Designing a minibinder against the probable sigma factor FecI

The starting design is a 64-residue minibinder that lays two helices against a largely helical surface of the target, the probable RNA polymerase sigma factor FecI from Sphingobacterium.

Target sequence: MNTPVNMSDKNLYLQYYKFINFYAYKLTGDYERAEDLTQDAFTSYLVNKSKISSNPSAIKSFLYTTVRNKLINEHKRIEISQRYWRITGFNEKDPQEIDRLVIYTELLQEIDRLVNSLPNMCQKVIKLSFFDGLTNNEIKDQLNISINTVKTHKKRGLAYLQKHLNPEYFLLFLNFLTSN

Starting binder sequence: PRKLTPAEKRWKEILDLVLEVAEDFIKEYKEKAAAGTASDEDFELYQKSLIIAAGVRKMLRALE

On the binder's first helix, W11, I14, L15 and V18 meet a mostly nonpolar patch formed by the target's F130, L158, F170, L174, L177 and T178. Binder residues E20 and D24 form salt bridges with target K155, and F25 rests on target A159 and K163. On the second helix, K48 hydrogen-bonds to the backbone of target K163, while I51 and I52 cover target P167.

Every structure and binding outcome here is a prediction, with no experimental measurement behind it. Each design is compared with its parent, the best design up to that point. In the text, residues numbered above 100 are the target's, and the rest are the binder's.

1. Is K48L worth making in the binder? Probably not; binding is predicted to fall sharply. K48, on the second helix, lies against P167 and hydrogen-bonds to the backbone of K163. Leucine keeps the P167 contact but has no side-chain donor for that bond. The binder also shifts, and F25 loses touch with K163, which suggests that the lysine helps hold the binder in position.

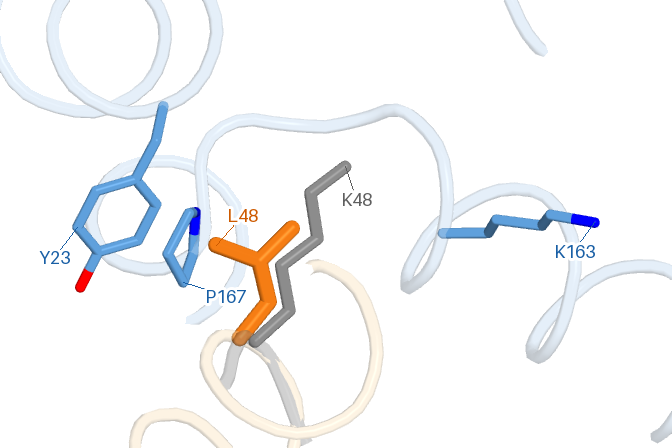
K48L near target Y23, K163 and P167, with the old binder overlaid on the new pose, the old side chain in gray, the new one in orange and target residues in blue. Dashes in these pictures mark polar contacts in a single prediction; the text goes by what most predictions agree on, which may be fewer bonds.

2. If I51R/V56F were made, would binding suffer? Yes, predicted binding suffers badly. In the parent's second helix, I51 covers P167 and V56 only grazes L171 and L174. The new design cannot be placed reliably on the target, so its contacts are unknown. A charge beside proline or a bulky ring beside the leucines could be responsible, but the replacements cannot be judged separately.

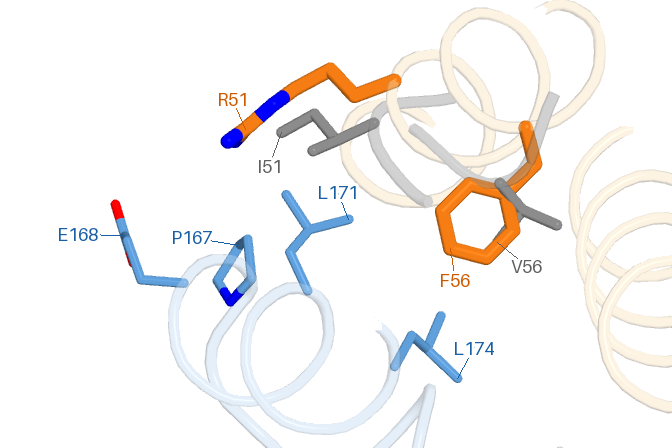
I51R/V56F with target P167, E168, L171 and L174.

3. What's the binding verdict on K48V? Unfavorable: weaker binding is predicted. Like leucine, valine stays against P167 and gives up the hydrogen bond to K163. A bond gained elsewhere, from W11 to the backbone of L177, does not make up the difference. Nonpolar contact alone appears insufficient at position 48.

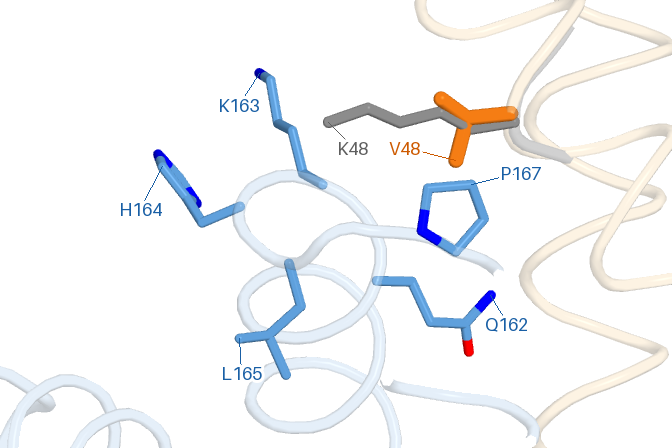
K48V beside the target stretch from Q162 to P167.

4. Does W11Y/D16E reduce binding? No, it is expected to hold about level. Early in the first helix, tyrosine keeps tryptophan's contacts with L177 and T178 and adds a hydrogen bond to the backbone of L174. Position 16 makes no lasting contact with either acidic side chain. The smaller aromatic ring seems acceptable, though the extra bond brings this pair no evident gain. The starting design remains the parent.

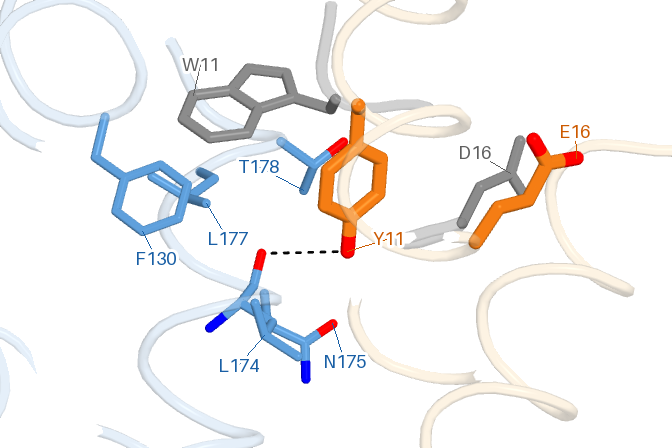
W11Y/D16E with target F130, L174, N175, L177 and T178.

5. Would F25L/K48Q be worthwhile? Probably not; a drop in binding is predicted. F25 lies against A159 and K163, whereas leucine only brushes Q162 and K163. Glutamine at 48 still meets P167 but misses the K163 backbone bond, perhaps because it is shorter than lysine and uncharged. R10 gains a bond to the backbone of S129. Both replaced positions lose something, so either could contribute to the decline.

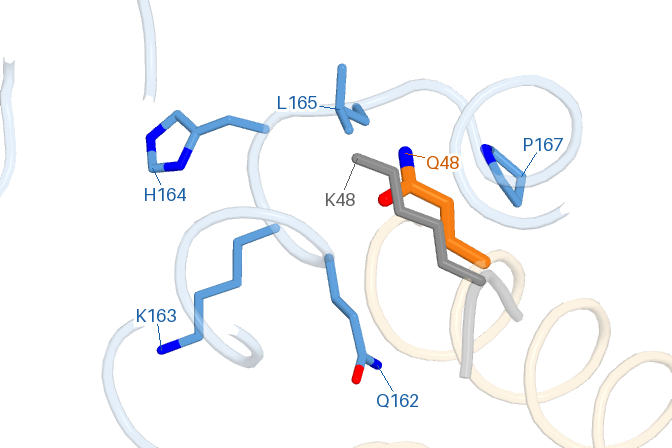
K48Q with target Q162, K163, H164, L165 and P167.

6. Would binding suffer with R10N/F25M? Yes, the model has it weakening. R10 reaches G133 in a target loop, which the shorter asparagine hardly does. Methionine at 25 keeps the contact with A159 but loses K163. Thinner contact at both ends of the first helix may outweigh the new hydrogen bonds from W11 to the L177 backbone and from E13 to N136.

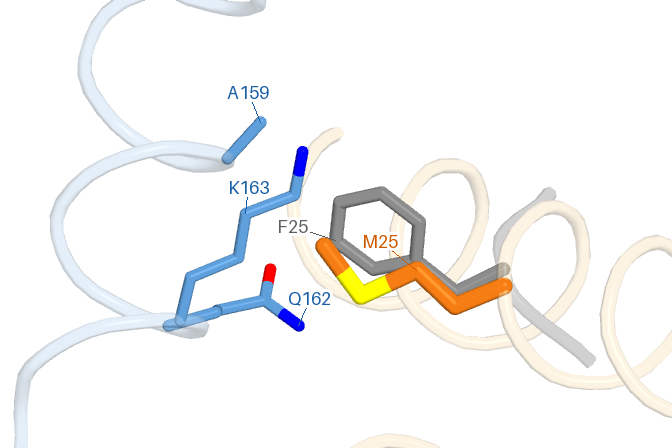
F25M with target A159, Q162 and K163.

7. What is the verdict on V56K? Strongly unfavorable: much weaker binding is predicted. Valine sits at the fringe of L171 and L174. Lysine makes fuller contact with L174, but it brings a charge to a nonpolar surface with no salt bridge to compensate, a plausible cost. F25 also loses its contact with K163.

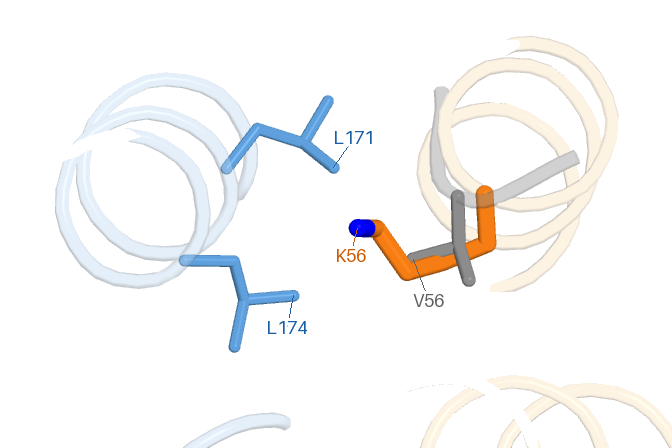
V56K with target L171 and L174.

8. Does F25L alone reduce binding? Yes, it is predicted to. Leucine gives up the ring's contacts with A159 and K163 and merely skims Q162. This isolates one half of design 5 and shows that it is costly even with K48 intact. Leucine apparently covers less of this surface and supplies nothing in exchange.

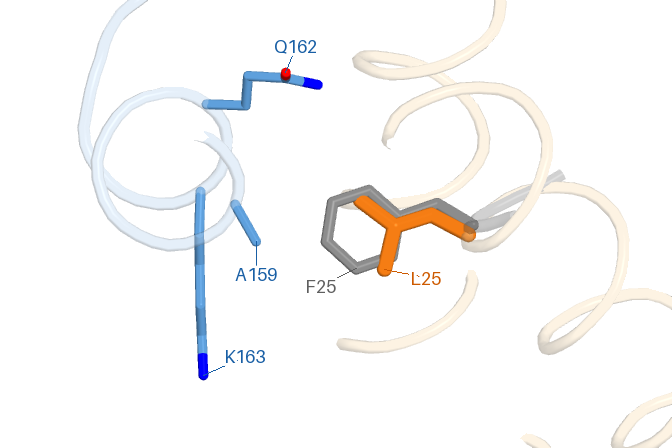
F25L with target A159, Q162 and K163.

9. Is V18P worth trying? Probably, yes. A gain in binding is predicted. Proline sits against L158, F170 and L174 just as valine does, while nearby I14 moves from F130 to T178. Proline usually disturbs a helix because it lacks a backbone NH, so a small bend might seat this one better, but the contacts do not establish the cause. The V18P design becomes the parent.

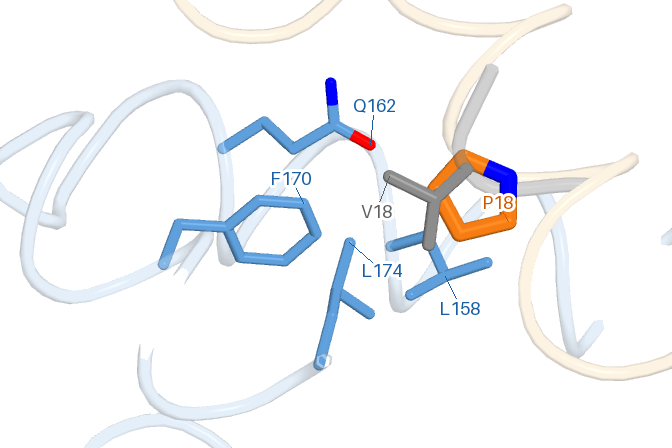
V18P with target L158, Q162, F170 and L174.

10. If W11Y/F43L were made, would binding suffer? No, it is predicted to improve. In this parent W11 touches T178 and hydrogen-bonds to its backbone; tyrosine keeps the contact without the bond. Position 43, on the second helix, has no regular contact before or after. Elsewhere, R10 gains a bond to the G133 backbone and V21 reaches L158, hinting at a better seated first helix. Neither replacement can take sole credit, especially as W11Y was part of a neutral pair in design 4. Both carry forward with P18 in the new parent.

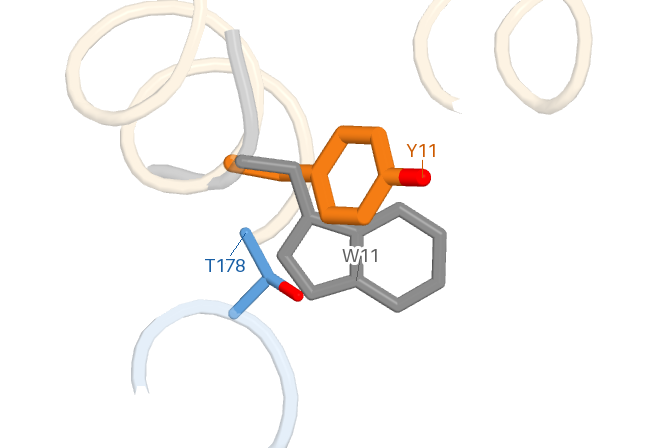
W11Y with target T178.

11. How does binding fare with P18L? Very poorly: it is predicted to be far weaker. Leucine keeps proline's contacts with L158 and F170 but loses L174. L15 also leaves L174, and I14 trades L177 and T178 for F130. F25 gains contact with Q162 and S49 hydrogen-bonds to it, without rescuing the design. Since valine and proline both reach L174, the larger leucine may be prying the helix away from that part of the patch.

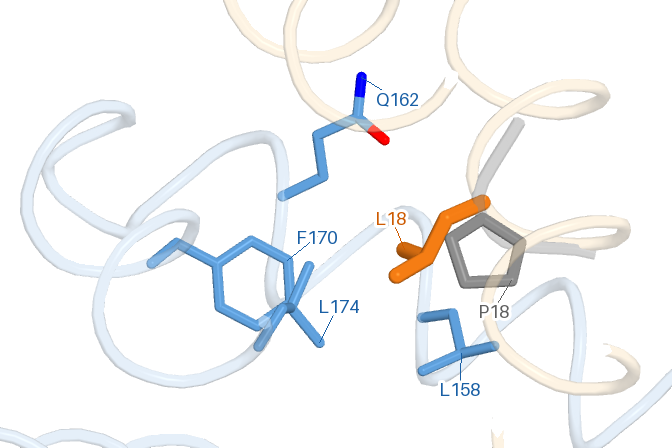
P18L with target L158, Q162, F170 and L174.

12. Does L17E reduce binding? No, little change is expected. L17, on the first helix, lies among K151, K154, K155 and L158. Glutamate keeps only K154 of these, but forms a salt bridge with it and hydrogen-bonds to N136, while E13 loses its own bonds to N136. New bonds also link R10 to the S129 backbone and the P18 backbone to Q162. Polar gains seem to balance the losses, and the parent keeps L17.

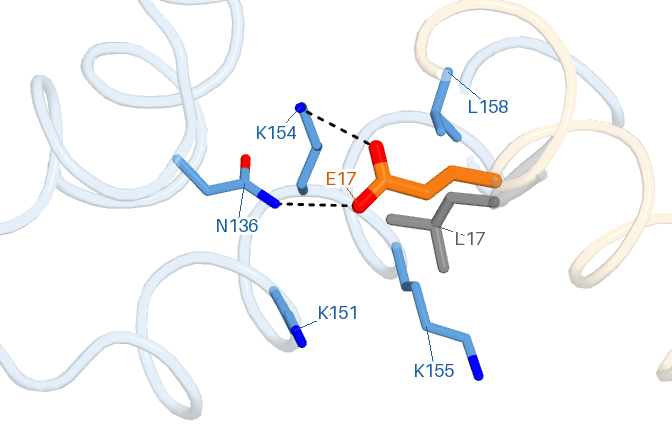
L17E with target N136, K151, K154, K155 and L158.

13. Is I14L/L17Q worth it? Probably not; predicted binding declines. Leucine at 14 meets F130 in place of isoleucine's L177 and T178. Glutamine at 17 keeps K154 and bonds to the K151 backbone, but gives up K155 and L158 without offering glutamate's charge. E20 fits less closely against K155, though E13 gains T135. The shift toward F130 echoes design 11, but the effects of the two replacements cannot be separated.

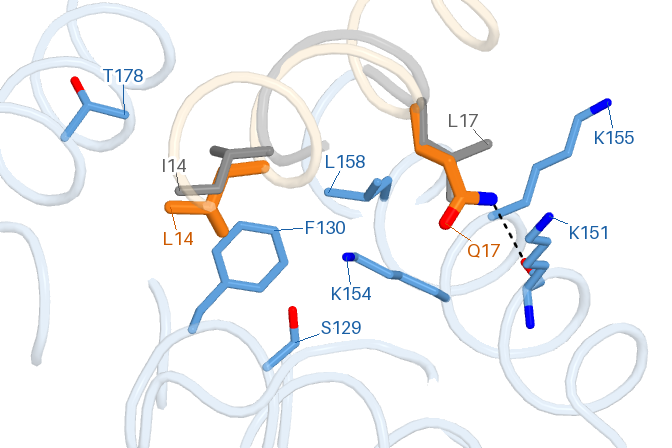
I14L/L17Q with target F130, K151, K154, K155, L158 and T178.

14. Would F25E make binding suffer? No, it is predicted to stay about the same. Glutamate loses the ring's hold on A159 and K163, making only glancing contact with A159 and Q162, and V21 slips off L158. However, E41 gains a salt bridge with K163. That may supply compensation that F25L lacked, although the parent also differs from the one in design 8. F25 is retained.

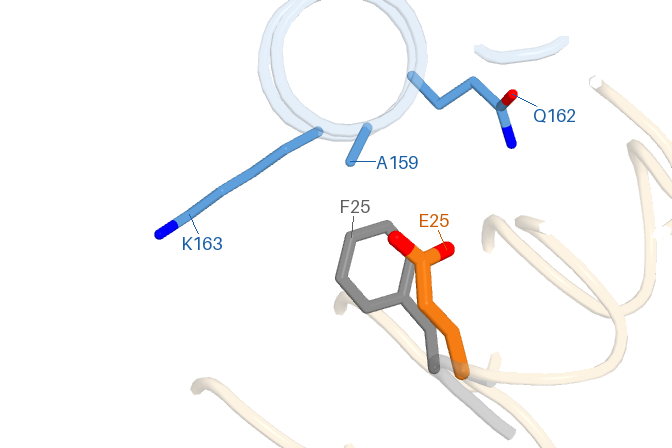
F25E with target A159, Q162 and K163.

15. What's the binding verdict on E13I/I51S? Strongly unfavorable: a large loss is predicted. In the parent, E13 on the first helix hydrogen-bonds to N136, including its backbone, and I51 covers P167. No dependable bound arrangement emerges for the new design. Isoleucine's side chain cannot make those bonds, and serine offers little nonpolar surface, so either loss could matter.

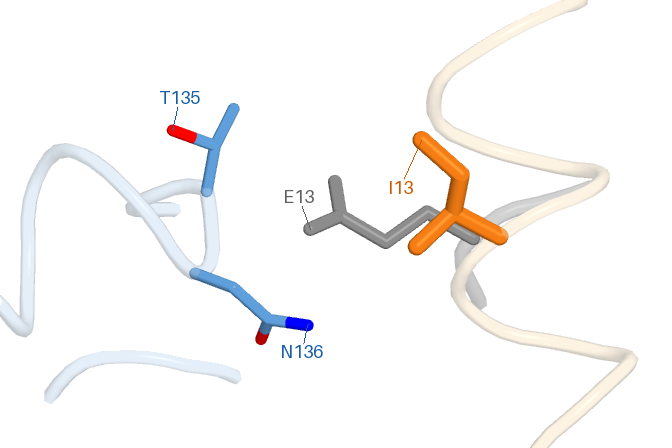
E13I near target T135 and N136, with the variant overlaid on the parent's pose.

The best design overall is design 10, which carries W11Y/V18P/F43L. It is predicted to bind far better than the starting design, and its interface is modelled with confidence.

Final binder sequence: PRKLTPAEKRYKEILDLPLEVAEDFIKEYKEKAAAGTASDEDLELYQKSLIIAAGVRKMLRALE

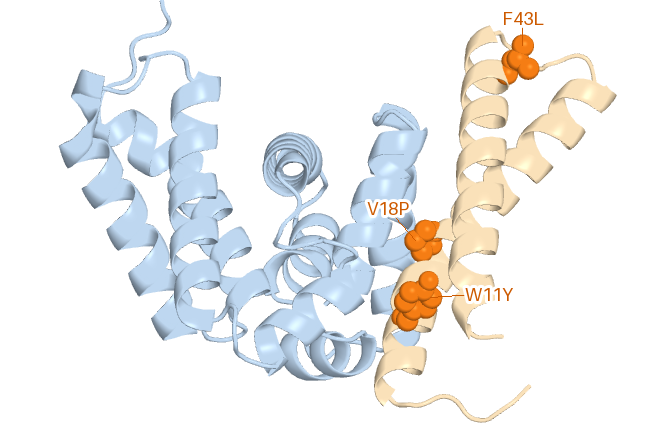
The whole final complex, with the target in pale blue, the binder in pale orange and the side chains that differ from the start as orange spheres.

The predictions favor a binder with compact nonpolar side chains against the target's L158, F170 and L174. At position 18, proline does best, valine next and leucine poorly. Around it, the best design has an aromatic residue at 11, I14 and L15 toward T178, and V21 along the target helix from K155 to Q162.

On the second helix, the predictions favor lysine at 48, the only side chain tried there that bonds to the K163 backbone. They argue against lysine at 56, beside the target's leucines. Keeping isoleucine at 51 over P167 looks prudent, although its replacements were tested only in pairs.

Near the target's lysines, the predictions allow either nonpolar contact or acidic side chains. Position 17 accepts leucine or glutamate, and position 25 accepts phenylalanine or, in the later parent, glutamate; leucine at 25 is one to avoid. The best design also keeps E20 and D24 paired with K155, E13 bonded to N136 and R10 bonded to the G133 backbone.